Antibody Fv against Pseudoscardovia acylphosphatase: interface notes

This site mixes grease and charge at close quarters. The target is acylphosphatase from Pseudoscardovia, a small enzyme that hydrolyses acyl phosphates. The binder, an antibody Fv, faces mainly helix surface, with a strand and loops alongside. Leucine, alanine and tryptophan offer somewhere to bury nonpolar side chains, but arginines and acids sit right among them, so a side chain that suits one neighbour can offend the next. Everything here, structures and outcomes alike, is computed by a model; no experiment has checked any of it.

Target sequence: MDRIRRGYRGAASRETAPAEQTDCTEPSAEQTDPQTYGDGVVRKHIVVTGLVQGVGFRYETLRRARRIGVVGWVRNCMDGSVELEVQGEPLRVASMIEWLWQGPEWSRVDDVTVESIPPLGRLEAESTFIVTR

Starting design, heavy chain then light chain: VH: DVQLQESGPSLVKPSQTLSLTCSVTGDSDTPNYWSWIRKFPGNRLEYMGYVRVLEDPYYNPSLKSRISITRDTSKNQYYLDLNSVTTEDTATYYCANMQLGYWGQGTLVTVSA VL: DIVLTQSPATLSVTPGNSVSLSCRASQSVRSKLHWYQQKSHESPRLLIKYASLLLSGIPSRFSGSGSGTDFTLSINSVETEDFGMYFCQQSKEPPYTFGGGTKLEIK

Structure prediction before any mutation:
């Protein structure tokens, strides 16, 4: 499942106005098909709670994800959590989840909730890891 | 719903290698950050080291030349090897996931001639 | 290594009374200080993460406070099941050291 909460940013403004947070409680109809994995990759939906906003979490996530070699996105949610989708080779995704439990030095990670979701195909998947809205 | 179980010998002779296995069952989304800790007689806890996926292990400098922590991803097992043991290595050994507070039941290893 | 010093070493209490256990770090661990309970013949049980975050399933009579170098675990109205050893542990930098423990025993 991919977020459409990025839709706000596409309106009138190139740089200004997107809210720093997104309402992550919106319902999503998830899978329509049996769960399938692409060739050698998994995709996870992840929510990180704690003191995780305003501490560089999104940018450290971006740096770590690119160094590990996974794709996807990260964003702040209005309830104070950080939400991600991460796709890549299983051990690389596991390494990413390990890091999320630590977070940046000034953060306090209380919980990391992980859910497996169907991988995106090559044309739909992000080409890198990004910070999104 | 993660379960950890240590296994290995309960008696080891001085100068031998102590080898223990931690078997992990349950949710595959648990972070792969596995630690070994030991508790000496007298209730002193010592952090021994950890292994992580795709990263070098960490070893407590007090044990550095004697300790090895490795993993077998296909079996979801984690191994502790402690070389050249002495009676001072008598302790209860635990494997643990410190991030989530999951601990095995512990295994007492006695080092005695 | 970051040394954690727990006091008192032993604390005798009548059930129903409240107690506070101290943990002092040799250098700042910020809030990366955790509290464990260990009863005889059991594995350590994580009670509190990050100085003050009470884990799910732990009774609300347990609470934690502090930051930097001074930390406190409080138990309001001690129950008989609470007797045992209590350890603090830091995760700021490896080795992730433990304190020497406080034994909580019946008076």
């Amino acid at each position: 499942m991919d977020r459409i909460r990025r839709g706000y940013r596409g309106a009138a403004s190139r740089e200004t106005a997107p809210a720093e947070q997104t309402d992550c409680t919106e319902p999503s109809a998830e899978q329509t098909d049996p769960q399938t994995y692409g060739d050698g990759v998994v995709r996870k939906h992840i929510v990180v709670t704690g003191l995780v906003q305003g501490v560089g979490f999104r940018y450290e996530t971006l740096r770590r994800a690119r160094r590990i070699g996974v794709v996807g996105w990260v964003r702040n949610c209005m309830d104070g959590s950080v939400e991600l989708e991460v796709q890549g080779e299983p051990l690389r995704v596991a390494s990413m989840i390990e890091w999320l439990w630590q977070g940046p030095e000034w953060s306090r990670v209380d919980d990391v909730t992980v859910e497996s979701i169907p991988p995106l195909g090559r044309l739909e998947a992000e080409s890198t890891f990004i910070v999104t809205r | 719903d993660v379960q950890l179980q240590e296994s290995g010998p309960s008696l080891v002779k001085p100068s031998q290698t102590l080898s223990l296995t931690c078997s992990v069952t349950g949710d595959s989304d648990t972070p792969n950050y596995w630690s070994w800790i030991r508790k000496f007689p007298g209730n002193r806890l010592e952090y021994m080291g950890y292994v992580r996926v795709l990263e070098d292990p960490y070893y407590n400098p007090s044990l550095k030349s004697r300790i090895s922590i490795t993993r077998d991803t296909s079996k979801n097992q984690y191994y502790l090897d402690l070389n050249s043991v002495t009676t001072e290595d008598t302790a209860t050994y635990y494997c643990a996931n410190m991030q989530l507070g999951y601990w095995g039941q512990g295994t007492l290893v006695t080092v005695s001639a | 290594d970051i040394v954690l010093t727990q006091s008192p070493a032993t604390l005798s209490v009548t059930p129903g009374n409240s107690v506070s256990l101290s943990c002092r770090a040799s250098q700042s661990v910020r809030s990366k200080l955790h509290w464990y309970q260990q009863k005889s013949h059991e594995s350590p049980r994580l009670l509190i993460k990050y100085a003050s975050l009470l884990l799910s399933g732990i009774p609300s009579r347990f609470s934690g406070s502090g930051s930097g170098t001074d930390f406190t675990l409080s138990i309001n109205s001690v129950e008989t099941e609470d007797f045992g050893m209590y350890f603090c542990q830091q995760s700021k930098e490896p080795p992730y050291t433990f304190g020497g423990g406080t034994k909580l025993e019946i008076k």

Residues are numbered sequentially along each chain, not by an antibody scheme. In the starting model, heavy-chain V53 and L54 cover target L91 and its helix neighbours, while heavy-chain E55 forms salt bridges with target R64 and R67. Heavy-chain P31, Q99 and L100 gather on target W101. The light chain holds the other side: R30 pairs with target E105, Y50 lies on target R108 and V109, and L53 touches target D110. This design is the first incumbent.

For the variant with light-chain Y to E at position 50 and L to M at position 53, binding to the target probably deteriorates, and by a large margin. In the incumbent, Y50 rests on target R108 and V109, and L53 on target D110. The model finds no reliable placement for the variant, so its new contacts cannot be read. An acid might be expected to like R108, but E50 gives up the aromatic ring, which may cost more. The two edits are not separated, and the incumbent stays.

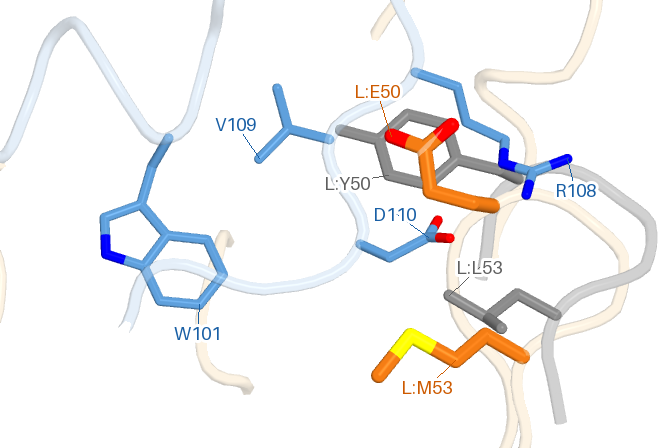
Close-up of light-chain Y50E and L53M, old side chains gray, new ones orange, and target W101, R108, V109 and D110 blue. In every panel, a dashed line is a polar contact in that particular model; only those that persist from model to model count as bonds in the text.

Put simply, heavy-chain R to N at position 52 is predicted to make this binder stick to the target much less tightly. R52, in the second heavy-chain loop, only grazes target E98 and Q102 in the incumbent. No dependable pose emerges for N52. The likely reason is lost positive charge beside the acid E98, even though the original contact looks light. The incumbent stays.

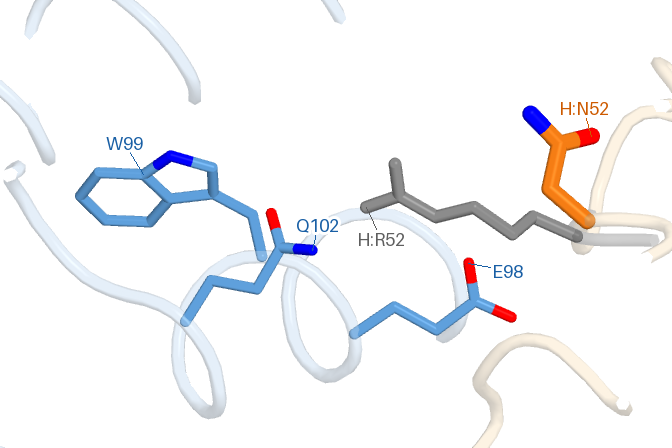
Close-up of heavy-chain R52N, laid onto the earlier design's pose, with target E98, W99 and Q102.

In the event of heavy-chain P to G at position 31, affinity for the target will probably decrease sharply. P31 sits in the first heavy-chain loop and presses against target W101. G31 has no side chain to offer that tryptophan, a plausible reason for the loss, though the model gives no trustworthy arrangement to confirm it. The incumbent stays.

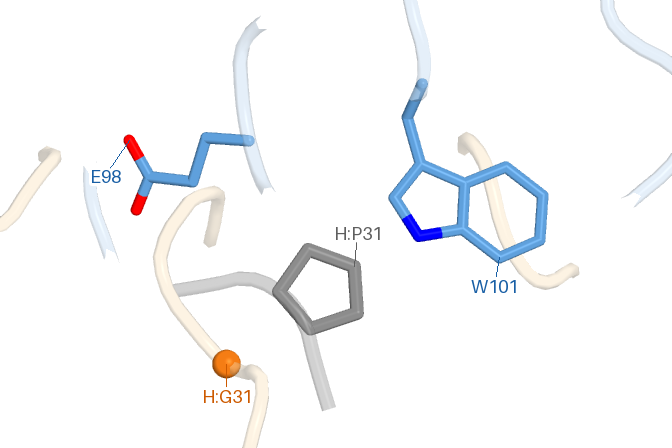
Close-up of heavy-chain P31G, laid onto the earlier design's pose, with target E98 and W101.

LOG variant=heavy-chain R to S at position 52 with light-chain Y to D at position 96 outcome: binder likely far looser than the incumbent. R52 lightly meets target E98 and Q102, and light-chain Y96, in the third loop, brushes Q102 as well. S52 removes a positive charge near E98 and D96 adds a negative one to the binder, so the change in charge may be unhelpful. The pose is too uncertain to show which edit matters more. The incumbent stays.

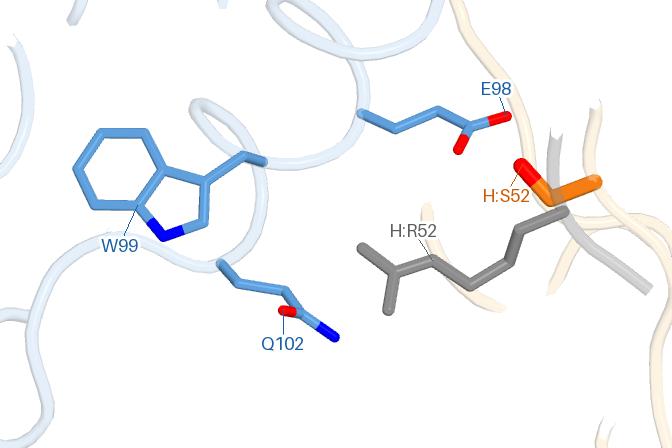
Close-up of heavy-chain R52S, laid onto the earlier design's pose, with target E98, W99 and Q102.

There is reason to expect that heavy-chain R to K at position 52 makes binding to the target neither stronger nor weaker. Where R52 only skims E98 and Q102, K52 settles against target E98 and forms a salt bridge with it. Elsewhere, heavy-chain V53 loses its backbone hydrogen bond to E98, and heavy-chain E55 loses its salt bridge with R67 and comes close to E98, a like charge. These losses may offset the new bond. A tie does not displace the incumbent, which keeps R52.

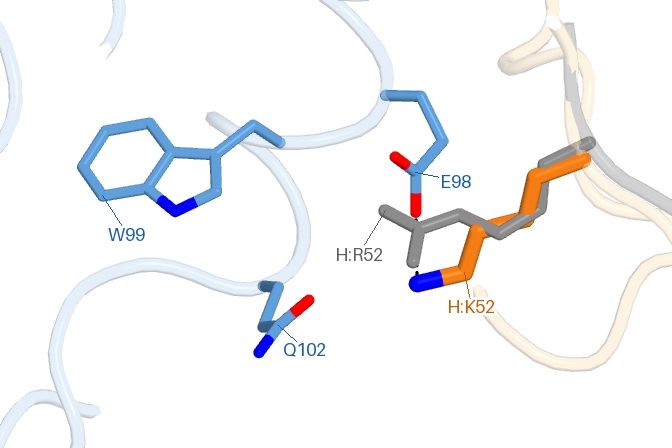
Close-up of heavy-chain R52K with target E98, W99 and Q102.

Heavy-chain E to D at position 55 with light-chain K to R at position 32, within the binding region of the binder, is predicted to disfavor binding to the target strongly. E55 bridges target R64 and R67, while light-chain K32 just reaches target E105. Both edits keep the charge. D55 is shorter, however, and may not span the distance to both arginines. With no settled pose and no variant isolating either edit, that remains a suspicion. The incumbent stays.

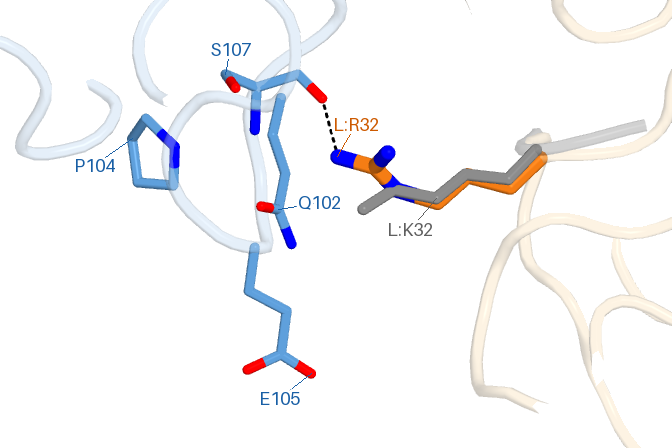
Close-up of light-chain K32R with target Q102, P104, E105 and S107.

For the variant with heavy-chain L to Y at position 100 and light-chain L to I at position 53, binding to the target probably deteriorates badly. L100, in the third heavy-chain loop, lies on target W101; light-chain L53 touches D110 at the far side. Y100 is bulkier and carries a polar hydroxyl, so it may not fit where leucine did. The model does not commit to a binding pose, and the edits are not separated. The incumbent stays.

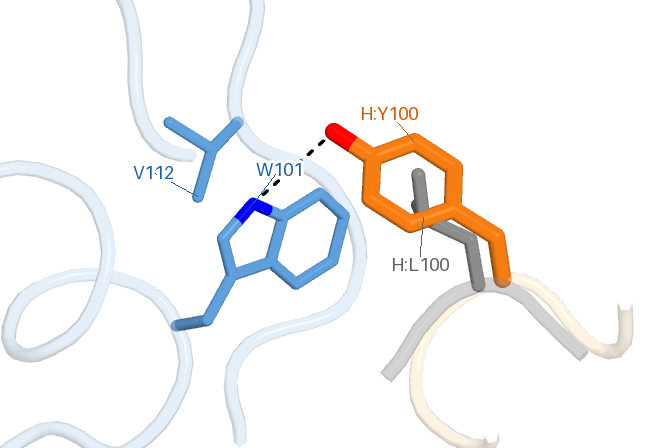
Close-up of heavy-chain L100Y with target W101 and V112.

Put simply, heavy-chain L to I at position 100 is predicted to make this binder stick to the target just as before. L100 and I100 both pack against target W101. The two side chains are similar in size and equally nonpolar, which probably explains the tie. The incumbent keeps L100.

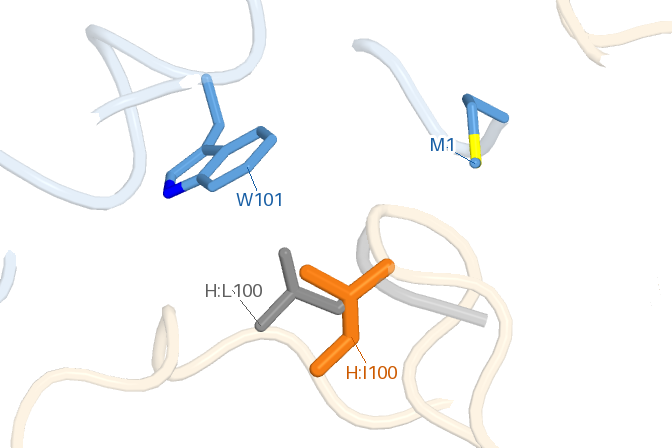
Close-up of heavy-chain L100I with target M1 and W101.

In the event of heavy-chain V to D at position 53, affinity for the target will probably decrease by a large margin. V53 nestles among target L91, A94, S95 and E98, and its backbone also hydrogen-bonds to E98. D53 would bring a negative charge to a partly greasy spot beside an acid, a poor match on both counts. The contacts themselves cannot be checked, because the predicted pose is unreliable. The incumbent stays.

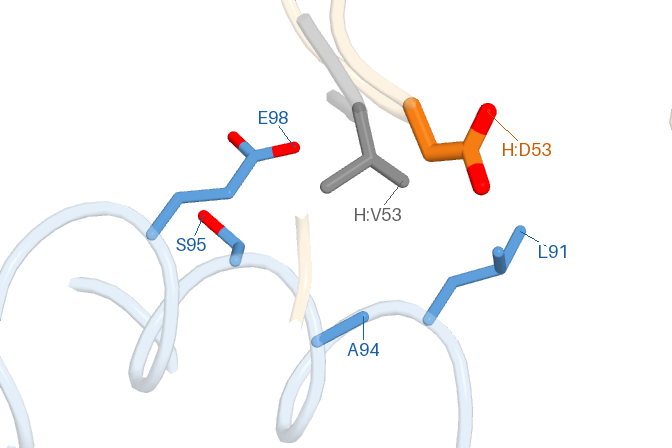
Close-up of heavy-chain V53D, laid onto the earlier design's pose, with target L91, A94, S95 and E98.

LOG variant=heavy-chain N to K at position 32 with R to M at position 52 outcome: binder likely far looser than the incumbent. N32 lightly touches target A94 and E98, and R52 lightly touches E98 and Q102. M52 is long but uncharged, so it cannot answer E98 as arginine can; K32 adds a positive charge nearby, which evidently does not rescue the pair. No firm pose is available to apportion the loss. The incumbent stays.

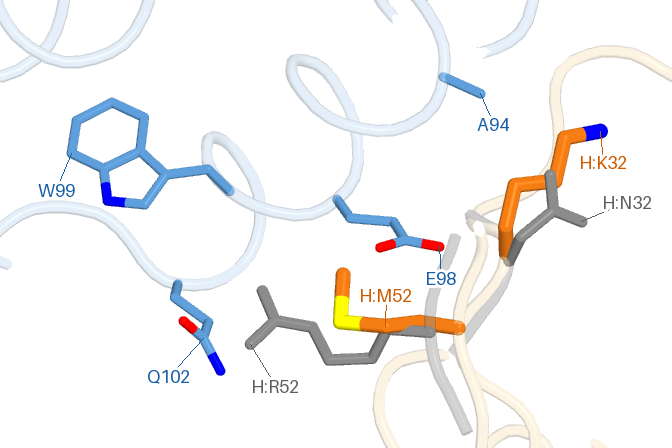
Close-up of heavy-chain N32K and R52M, laid onto the earlier design's pose, with target A94, E98, W99 and Q102.

There is reason to expect that light-chain R to K at position 30 makes binding to the target much weaker. R30, in the first light-chain loop, forms a salt bridge with target E105 and packs on target W106. K30 keeps the positive charge, so charge alone seems insufficient; arginine's broader, flat end group may suit W106 better. The variant's own pose is too doubtful to test this. The incumbent stays.

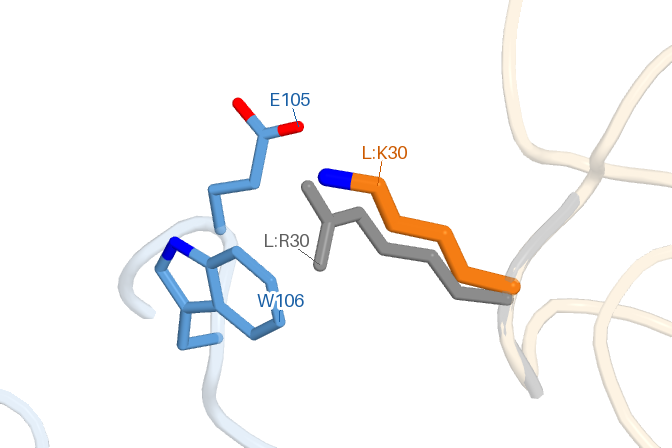
Close-up of light-chain R30K, laid onto the earlier design's pose, with target E105 and W106.

Light-chain S to D at position 31 with Y to F at position 50, within the binding region of the binder, is predicted to favor binding to the target. S31 has no steady partner in the incumbent, whereas D31 forms a salt bridge with target R108. F50 keeps Y50's packing on R108 and V109 without the hydroxyl. The new pairing of opposite charges is a likely contributor, but the edits are not tested apart. This variant becomes the incumbent, carrying D31 and F50 forward.

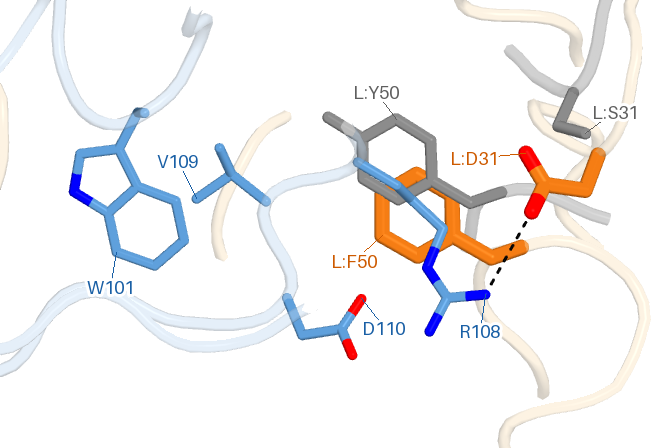
Close-up of light-chain S31D and Y50F with target W101, R108, V109 and D110.

For the variant with heavy-chain L to D at position 54, binding to the target probably deteriorates, a plain loss. L54 packs on target L91 and R92. D54 instead forms a salt bridge with target R58, and the whole binder adopts a different pose. One new charge pair apparently does not repay the nonpolar contact given up, though the shifted pose makes a residue-by-residue comparison loose. The incumbent keeps L54.

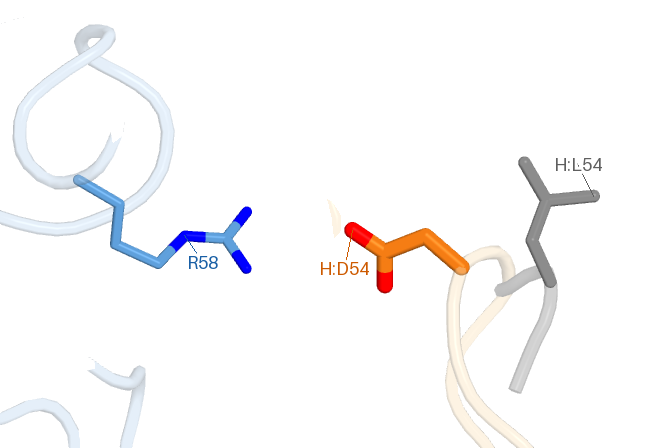
Close-up of heavy-chain L54D, the old binder laid onto the new pose, with target R58.

Put simply, heavy-chain M to Y at position 98 with light-chain L to I at position 53 is predicted to make this binder stick to the target more tightly. M98 has no steady contact, while Y98 packs on target Q102. I53 touches R108 and D110 only lightly, where L53 packed on D110. The first heavy-chain loop shifts too: T30 gains W101 and V114, P31 trades W101 for A94, and D29 gives up K44 and V114. Y98's larger surface may help, but the edits are not separated. This variant becomes the incumbent, with Y98 and I53.

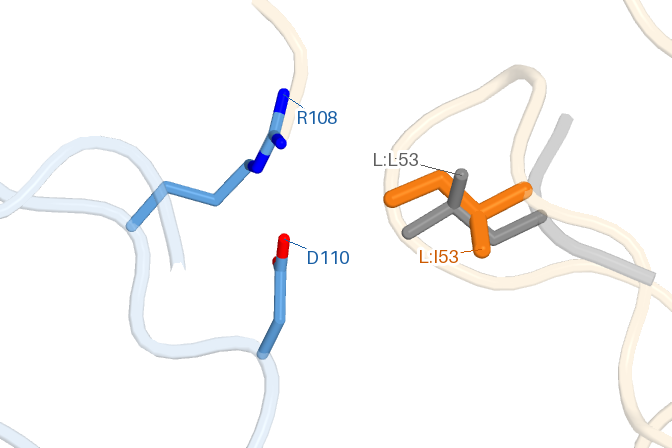
Close-up of light-chain L53I with target R108 and D110.

In the event of heavy-chain Y to P at position 33, affinity for the target will probably increase. Y33 packs on target E98 and hydrogen-bonds to Q102. P33 keeps the packing but loses that hydrogen bond, while heavy-chain Y50 and Y98 each gain one to Q102. The smaller residue may leave Q102 freer to meet them. This variant becomes the incumbent.

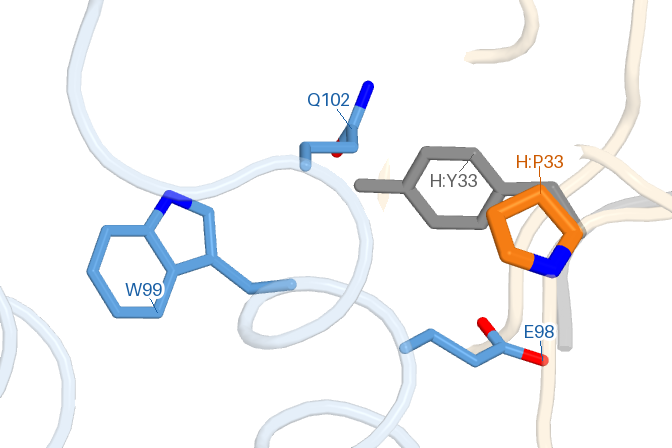
Close-up of heavy-chain Y33P with target E98, W99 and Q102.

That makes the Y33P variant the best design overall, predicted to bind far better than the start. It carries light-chain D31, F50 and I53 and heavy-chain Y98 and P33.

Final design, heavy chain then light chain: VH: DVQLQESGPSLVKPSQTLSLTCSVTGDSDTPNPWSWIRKFPGNRLEYMGYVRVLEDPYYNPSLKSRISITRDTSKNQYYLDLNSVTTEDTATYYCANYQLGYWGQGTLVTVSA VL: DIVLTQSPATLSVTPGNSVSLSCRASQSVRDKLHWYQQKSHESPRLLIKFASILLSGIPSRFSGSGSGTDFTLSINSVETEDFGMYFCQQSKEPPYTFGGGTKLEIK

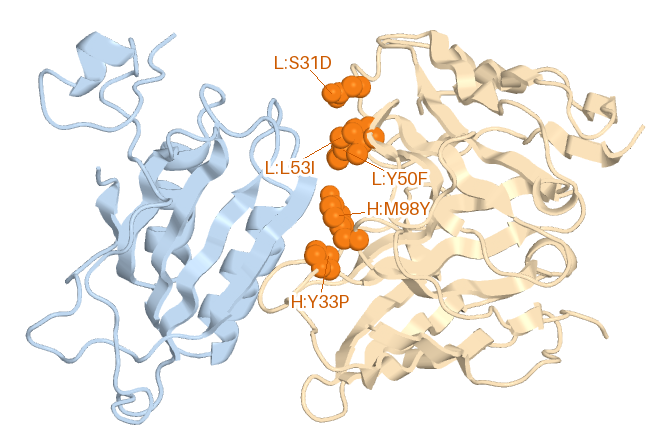
The whole final complex, target pale blue and binder pale orange, with side chains that differ from the start as orange spheres.

What this target wants, as far as the predictions go, is a nonpolar core with charges placed precisely around it. Heavy-chain positions 53 and 54 favor nonpolar side chains over L91 and its neighbours; aspartate is disfavored at both. Position 31 favors proline over glycine, and position 100 accepts leucine or isoleucine, with tyrosine doubtful because it was tried only alongside another edit. Position 52 favors a long, positively charged side chain near E98: arginine and lysine tie, asparagine falls far behind, and serine and methionine fail in combinations. At position 55, glutamate bridges R64 and R67, and shortening it looks risky but is not isolated.

On the light chain, position 30 favors arginine specifically, and position 50 appears to favor an aromatic ring over an acid. An acid at position 31 can pair with R108. Position 53 is unresolved, since its edits always came with others. Around Q102, tyrosines at heavy-chain 50 and 98 with a compact proline at 33 make the favored arrangement. The main things to avoid are acids in the greasy patch or beside E98, and trading away nonpolar packing for a single new salt bridge.